Q: What is the target?

A: It is a DUF1349 domain-containing protein from Spirochaetota, or possibly one domain of it. The binding site spans several strands and neighbouring loops, mixing hydrophobic and charged side chains.

Q: The target sequence is: MKRIQLKEFTFLVPPADVSRDWRSLVLTTRPLAELPDAPMLCAISGEPFSFEIRLSIPPSGYVGLCAYHIDTVFASVGVNKDSIRVFSTIRGYRSTATYPFSTRQDTLKWNMKWDRKRTMIGFQREEDDSVSWIGTFELPGTTASISFGPCFVSDGEAYQATCEELRFTASG

The starting design, a helical minibinder of 79 residues, is: SEEEEIRETYRERIRKLKEAAGNIDELLKEFDKLFAFMEDNLAVVSKDMPLIYKIRDARRAAKKRDRAGIRKVLAKIKV

How are edits to the binder judged?

A: Each mutant is compared with the template, meaning the best design so far. All structures and outcomes here come from a prediction model, with no binding measured.

Q: The binder's Arg56, in helix 4, forms a salt bridge with the target's Asp71 and hydrogen bonds to Tyr68 and the backbone of Leu12 and Pro36. I'm curious whether arginine 56 to leucine leaves the target bound more firmly.

A: No, far less firmly, the model predicts. Leucine packs on the target's Leu12 and Tyr68 but cannot make those polar bonds, and the binder's Arg60 loses its salt bridge to the target's Asp37. Hydrophobic contact seems a poor substitute among so many hydrogen-bond acceptors.

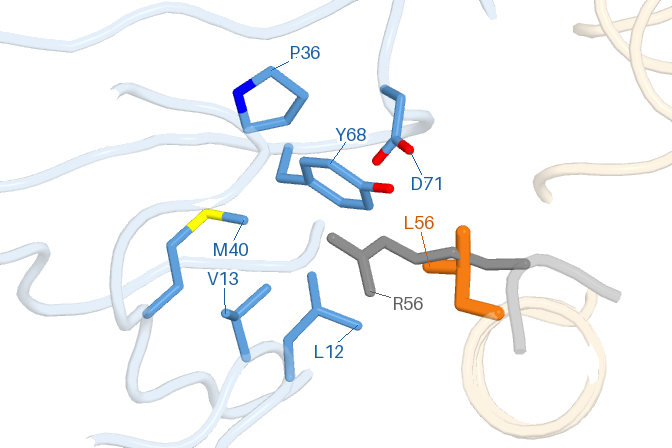
Arginine 56 to leucine near the target's Leu12, Pro36, Tyr68 and Asp71, with the old side chain gray, the new one orange and target residues blue. These views use one predicted model apiece and draw its polar contacts as dashes; a bond that most other predictions lack is treated as absent in the text.

Q: In helix 2, Glu39 rests on the target's Ile70, hydrogen-bonds to Thr72 and pairs with Arg91. Should glutamate 39 to alanine be considered a gain-of-binding mutant?

A: Yes, it gains predicted binding and becomes the template. Alanine only grazes the target's Ile70, Val73 and Arg91, while the binder's Arg59 gains a salt bridge to the target's Asp71. Perhaps holding a charged group against hydrophobic Ile70 costs more than its bonds repay.

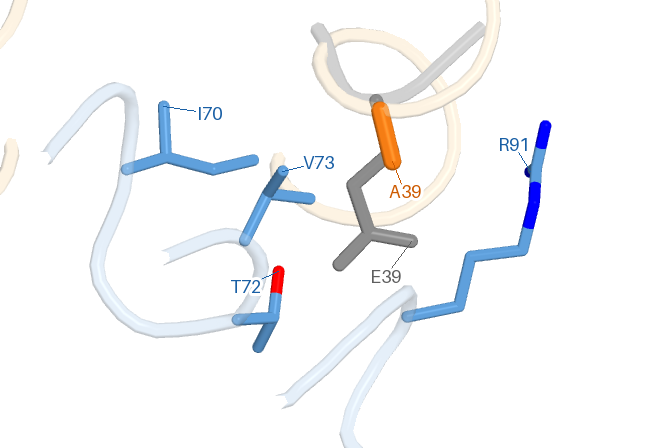
Glutamate 39 to alanine, with the target's Ile70, Thr72, Val73 and Arg91.

Q: With Ala39 making only that light contact, is alanine 39 to lysine worth synthesizing for tighter binding?

A: No, it is predicted to bind far worse. The model cannot place this mutant reliably, so its contacts are unknown. A long, positive side chain near the target's Arg91 plausibly brings both crowding and repulsion.

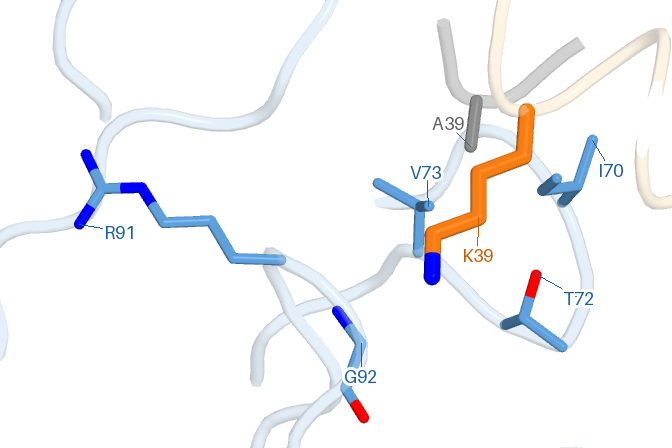
Alanine 39 to lysine, with the target's Ile70, Val73 and Arg91.

Q: Ser46, in helix 3, hydrogen-bonds to the backbone of the target's Ala144, and its own backbone bonds to Ser145. How's binding affected by serine 46 to threonine?

A: Positively, in the prediction, and this mutant is the new template. Threonine keeps both bonds and adds packing on the target's His69 and Thr143, while the binder's Leu42 shifts from His69 to Thr143. The extra methyl group probably fills spare room without sacrificing the hydroxyl.

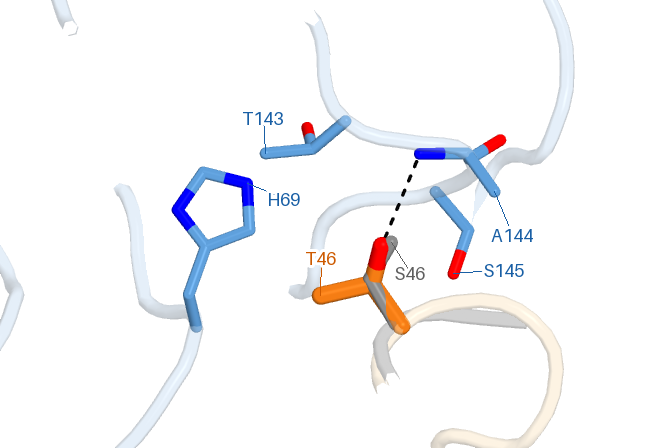
Serine 46 to threonine, with the target's His69, Thr143, Ala144 and Ser145.

Q: Leu42, also in helix 3, now nestles against the target's Ile70, Val73 and Thr143. Does leucine 42 to isoleucine hold the target more firmly than the template does?

A: No, the computed hold is much weaker. Isoleucine trades the target's Thr143 for His69, and the binder's Thr46 loses both its Thr143 contact and its bond to Ala144. Branching closer to the backbone may change how the helix seats.

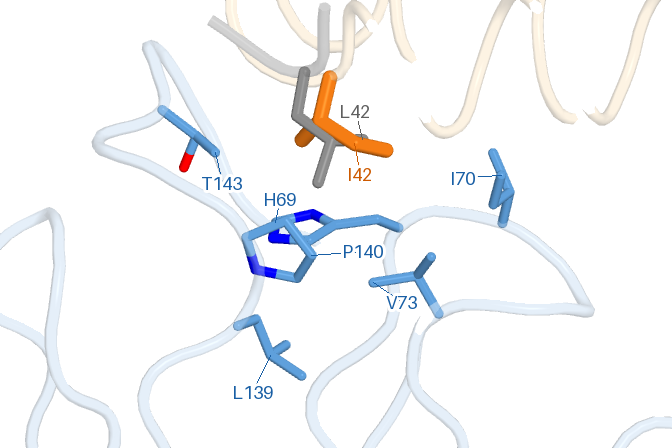
Leucine 42 to isoleucine, with the target's His69, Ile70, Val73 and Thr143.

Q: Thr46 touches the target's His69 and Thr143 and bonds to Ala144 and Ser145. Does threonine 46 to leucine count as a gain of binding?

A: No, it loses a great deal of predicted binding. Leucine meets the target's His69 and Gly141 and keeps the backbone bond to Ser145, but the Ala144 bond and Thr143 contact disappear. It is likely too bulky, and it has no hydroxyl to offer the loop.

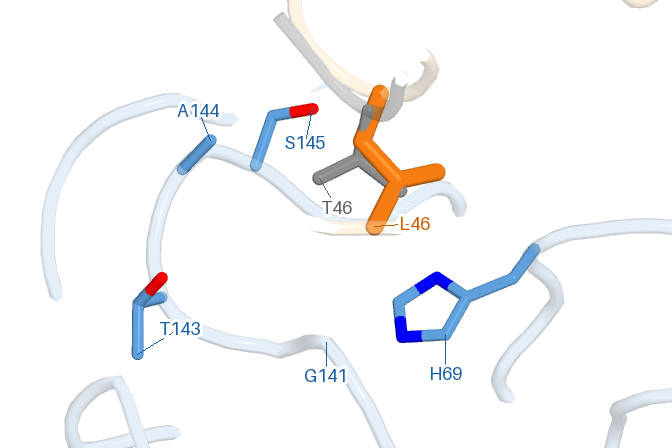
Threonine 46 to leucine, with the target's His69, Gly141, Thr143 and Ala144.

Q: Returning to Leu42, on the target's Ile70, Val73 and Thr143, is leucine 42 to phenylalanine worth making?

A: No, expect much worse binding. The ring keeps those partners and adds the target's His69 and Leu139, but the binder's Thr46 stops packing on His69 and Thr143. The larger residue seems to gain its contacts at a neighbour's expense.

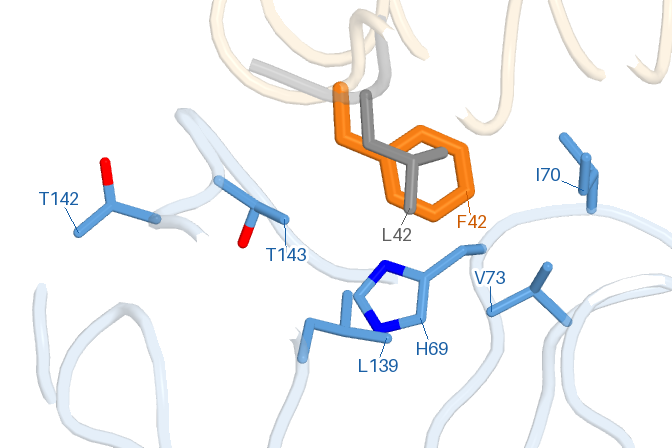
Leucine 42 to phenylalanine, with the target's His69, Ile70, Val73, Leu139 and Thr143.

Q: What does threonine 46 to histidine do to binding, given that Thr46 sits against the target's His69 and the loop from Thr143 to Ser145?

A: It lowers predicted binding sharply. Histidine hydrogen-bonds to the target's His69 and Ser145 but misses Ala144, and the binder's Met49 loses contact with the target's Tyr68 and His69. Polarity alone is apparently not enough, and the ring may be too big.

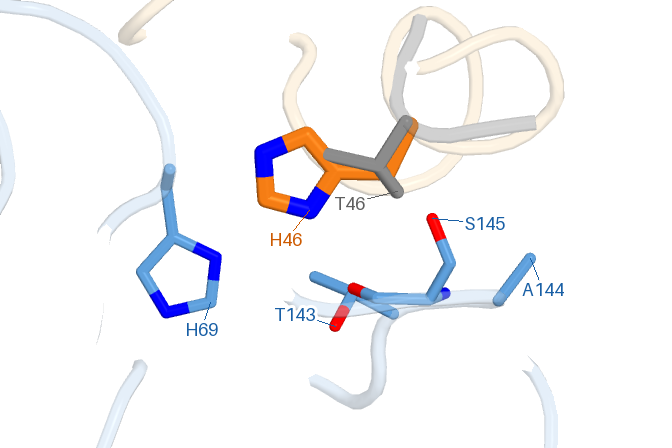
Threonine 46 to histidine, with the target's His69, Thr143, Ala144 and Ser145.

Q: Arg60, in helix 4, forms a salt bridge with the target's Asp37. I wonder whether arginine 60 to phenylalanine gives a firmer hold.

A: No, the predicted hold is about as firm, so the template stays. Phenylalanine lies against the target's Asp37, which now pairs with the binder's Arg56 and Lys63. Those neighbours may cover for the missing charge.

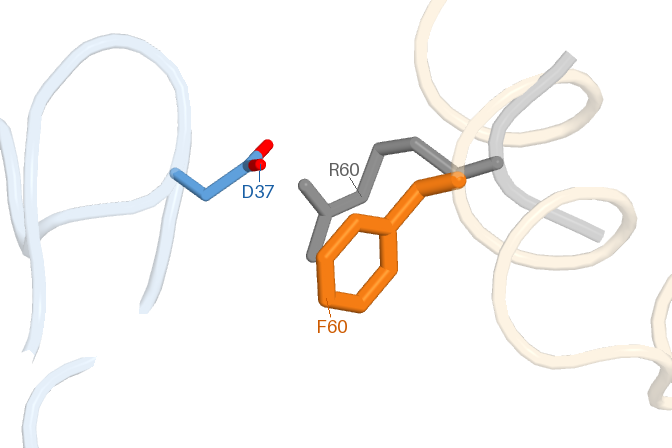
Arginine 60 to phenylalanine, with the target's Asp37.

Q: Would leucine 42 to valine, replacing the side chain on the target's Ile70, Val73 and Thr143, be a gain-of-binding edit?

A: No, the model shows a large loss. Valine touches the target's His69 and Pro140 instead, and the binder's Thr46 again loses its bond to Ala144. With smaller, larger and differently branched replacements all failing, leucine's particular shape appears to matter.

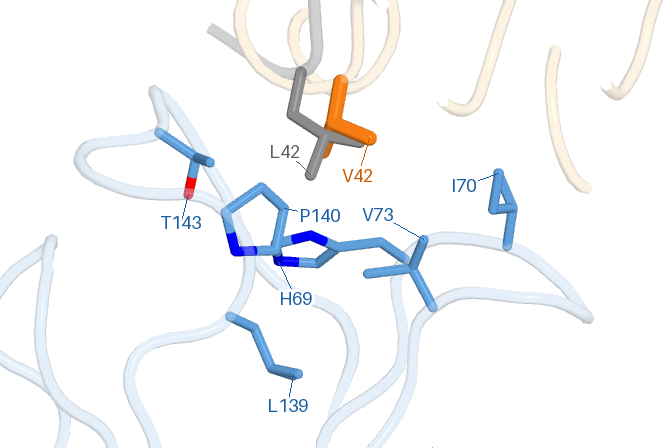
Leucine 42 to valine, with the target's His69, Ile70, Val73 and Pro140.

Q: Thr46 points its hydroxyl at the backbone of the target's Ala144 and packs on His69 and Thr143. Does threonine 46 to isoleucine merit synthesis?

A: No, its predicted binding is far poorer. Isoleucine keeps the target's His69 and Ser145 but loses Thr143 and the Ala144 bond. It branches as threonine does, which suggests that small size and a hydroxyl count for more than branching.

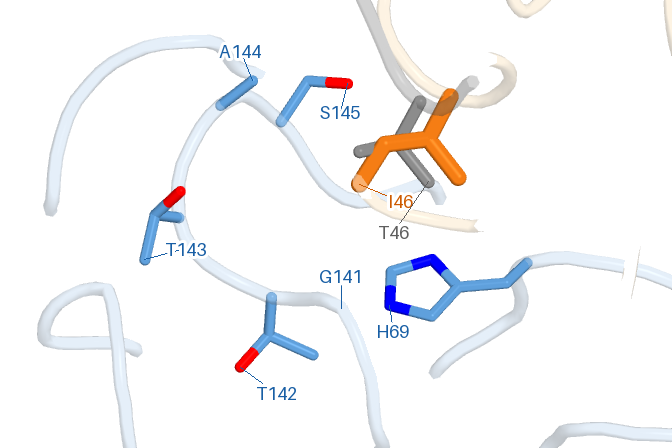
Threonine 46 to isoleucine, with the target's His69, Thr143, Ala144 and Ser145.

Q: Tyr53, in helix 4, lies on the target's Leu12, Ile44 and Tyr68 and hydrogen-bonds to Ser147. How does tyrosine 53 to tryptophan affect binding?

A: It doesn't really, by the prediction, and the edit is not kept. Tryptophan retains the Ser147 bond and reaches the target's Thr10 and Cys42 while giving up Tyr68. Either aromatic hydrogen-bond donor seems to suit these strands.

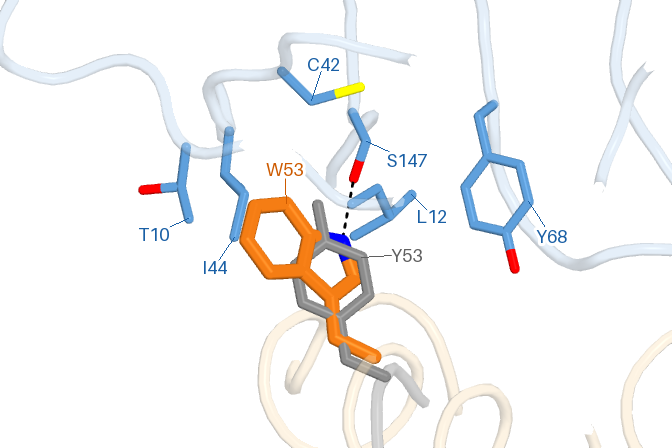
Tyrosine 53 to tryptophan, with the target's Thr10, Leu12, Cys42, Ile44, Tyr68 and Ser147.

Q: Ala43, in helix 3, just brushes the target's Thr142, Thr143 and Ala144. Is the target bound more firmly after alanine 43 to leucine?

A: No, about as firmly in the model, leaving the template unchanged. Leucine settles on the target's Thr143 and Ala144. The contacts don't explain why this brings no benefit.

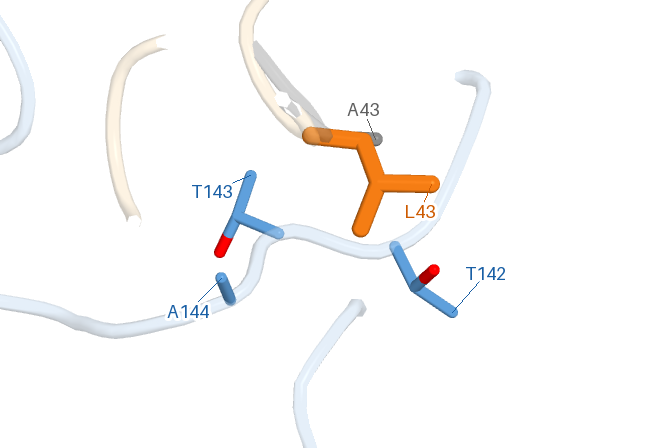
Alanine 43 to leucine, with the target's Thr142, Thr143 and Ala144.

Q: In the template, Arg56 touches the target's Leu12, bonds to the Pro36 backbone and pairs with Asp71. Should arginine 56 to proline be classed as gaining binding?

A: No, predicted binding falls steeply. Proline merely rests on the target's Asp71, and the binder's Leu42 and Thr46 both lose the target's Thr143. Like leucine, it probably suffers from lacking arginine's polar bonds, and it may also distort the helix.

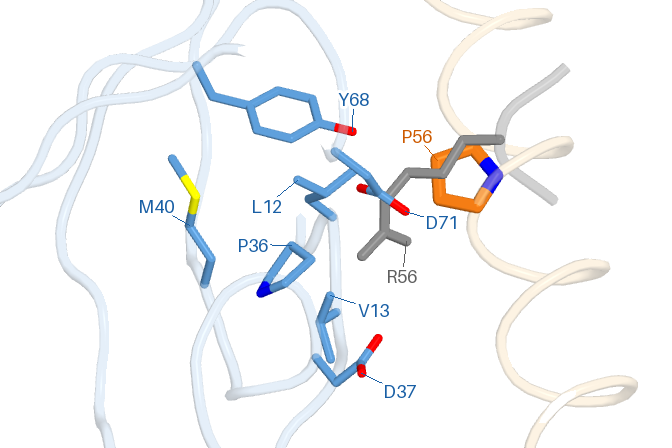
Arginine 56 to proline, with the target's Leu12, Pro36 and Asp71.

Q: Met38, in helix 2, leans on the target's Ile70. If I want tighter binding, is methionine 38 to glycine worth making?

A: No, it is expected to bind much worse. Glycine scarcely reaches the target's Ile70, and the binder's Leu42 loses that contact too. The edit likely opens up a hydrophobic cluster, and glycine tends to loosen helices.

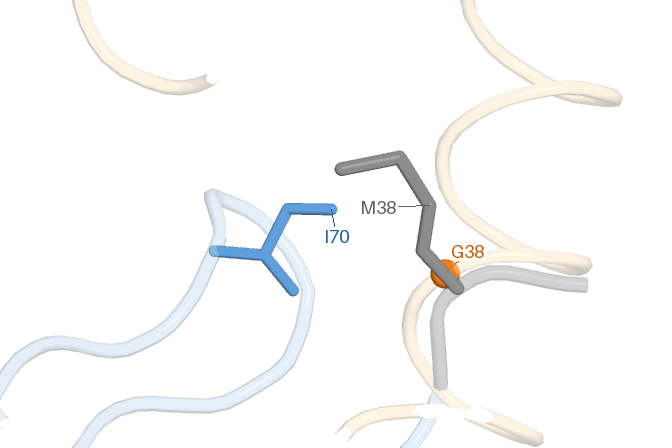
Methionine 38 to glycine, with the target's Ile70.

Q: Ala36, in the same helix, has no consistent contact with the target. How's binding affected by alanine 36 to tryptophan?

A: Hardly at all, as modelled, so the template stands. Tryptophan packs against the target's Arg91, but this contact is probably too peripheral to add much.

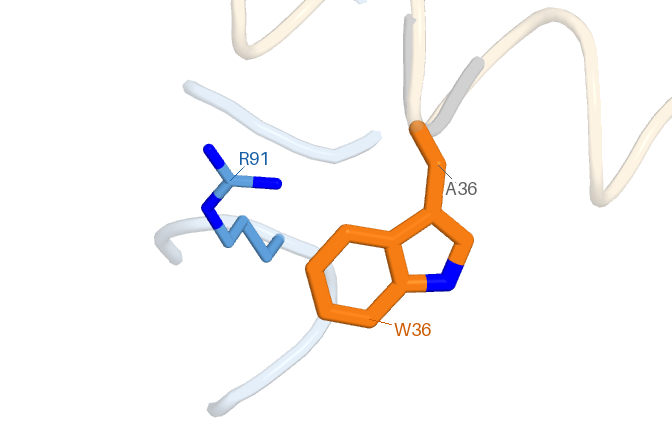
Alanine 36 to tryptophan, with the target's Arg91.

Q: Considering Arg60's salt bridge to the target's Asp37, does arginine 60 to histidine make for a firmer complex?

A: No, it is predicted to be about as firm. Histidine hydrogen-bonds to the target's Asp37 and Asp71, apparently an even exchange for the salt bridge.

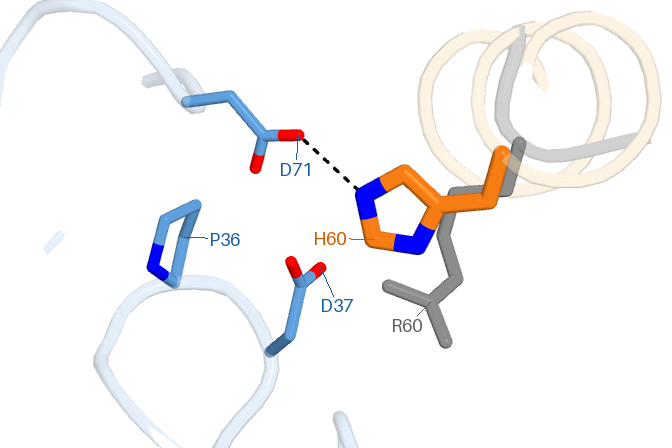
Arginine 60 to histidine, with the target's Asp37 and Asp71.

Q: And is arginine 60 to lysine, at that same contact with the target's Asp37, a gain-of-binding mutant?

A: No, predicted binding is neutral. Lysine preserves the salt bridge, and the binder's Arg56 also pairs with the target's Asp37. With phenylalanine and histidine tolerated too, this position seems undemanding.

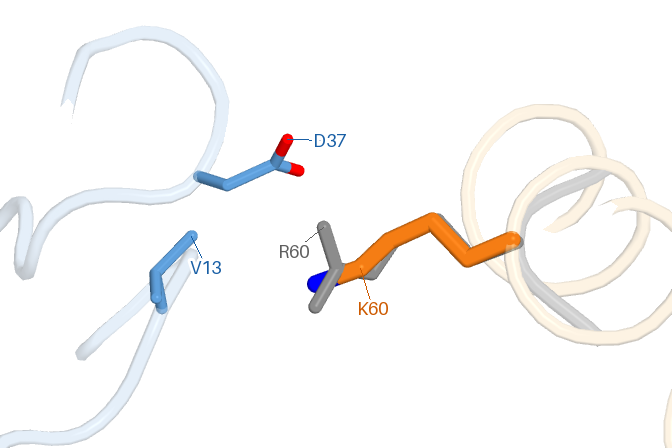
Arginine 60 to lysine, with the target's Val13 and Asp37.

Q: Which design comes out best?

A: The one carrying glutamate 39 to alanine and serine 46 to threonine. It is predicted to bind far better than the starting design, with a confidently modelled interface.

Its sequence is: SEEEEIRETYRERIRKLKEAAGNIDELLKEFDKLFAFMADNLAVVTKDMPLIYKIRDARRAAKKRDRAGIRKVLAKIKV

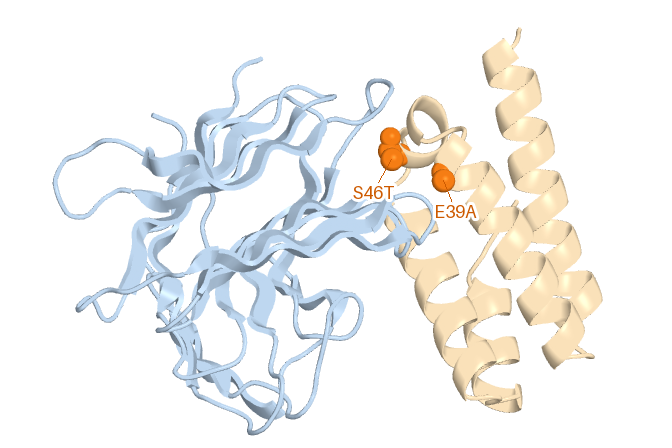
The final complex, with the target pale blue, the binder pale orange and the changed side chains, Ala39 and Thr46, as orange spheres.

Q: So what does this target want from a binder?

A: The predictions favor hydrophobic cover for the target's Ile70, from the binder's Met38 and Leu42, with Phe35 and Ile52 alongside. At binder position 46 they favor a small hydroxyl side chain, threonine above serine, bonding to the target's Ala144 backbone. Position 56 does best with arginine, facing the target's Asp71 and Pro36, and position 53 takes tyrosine or tryptophan over the target's Leu12 and Ile44. Position 39 fares best as alanine.

They argue against lysine at binder position 39, glycine at 38, reshaping Leu42, bulky residues at 46, and leucine or proline at 56. The edits tried at 36, 43 and 60 make little predicted difference, so extra contact alone is no sign of a better design.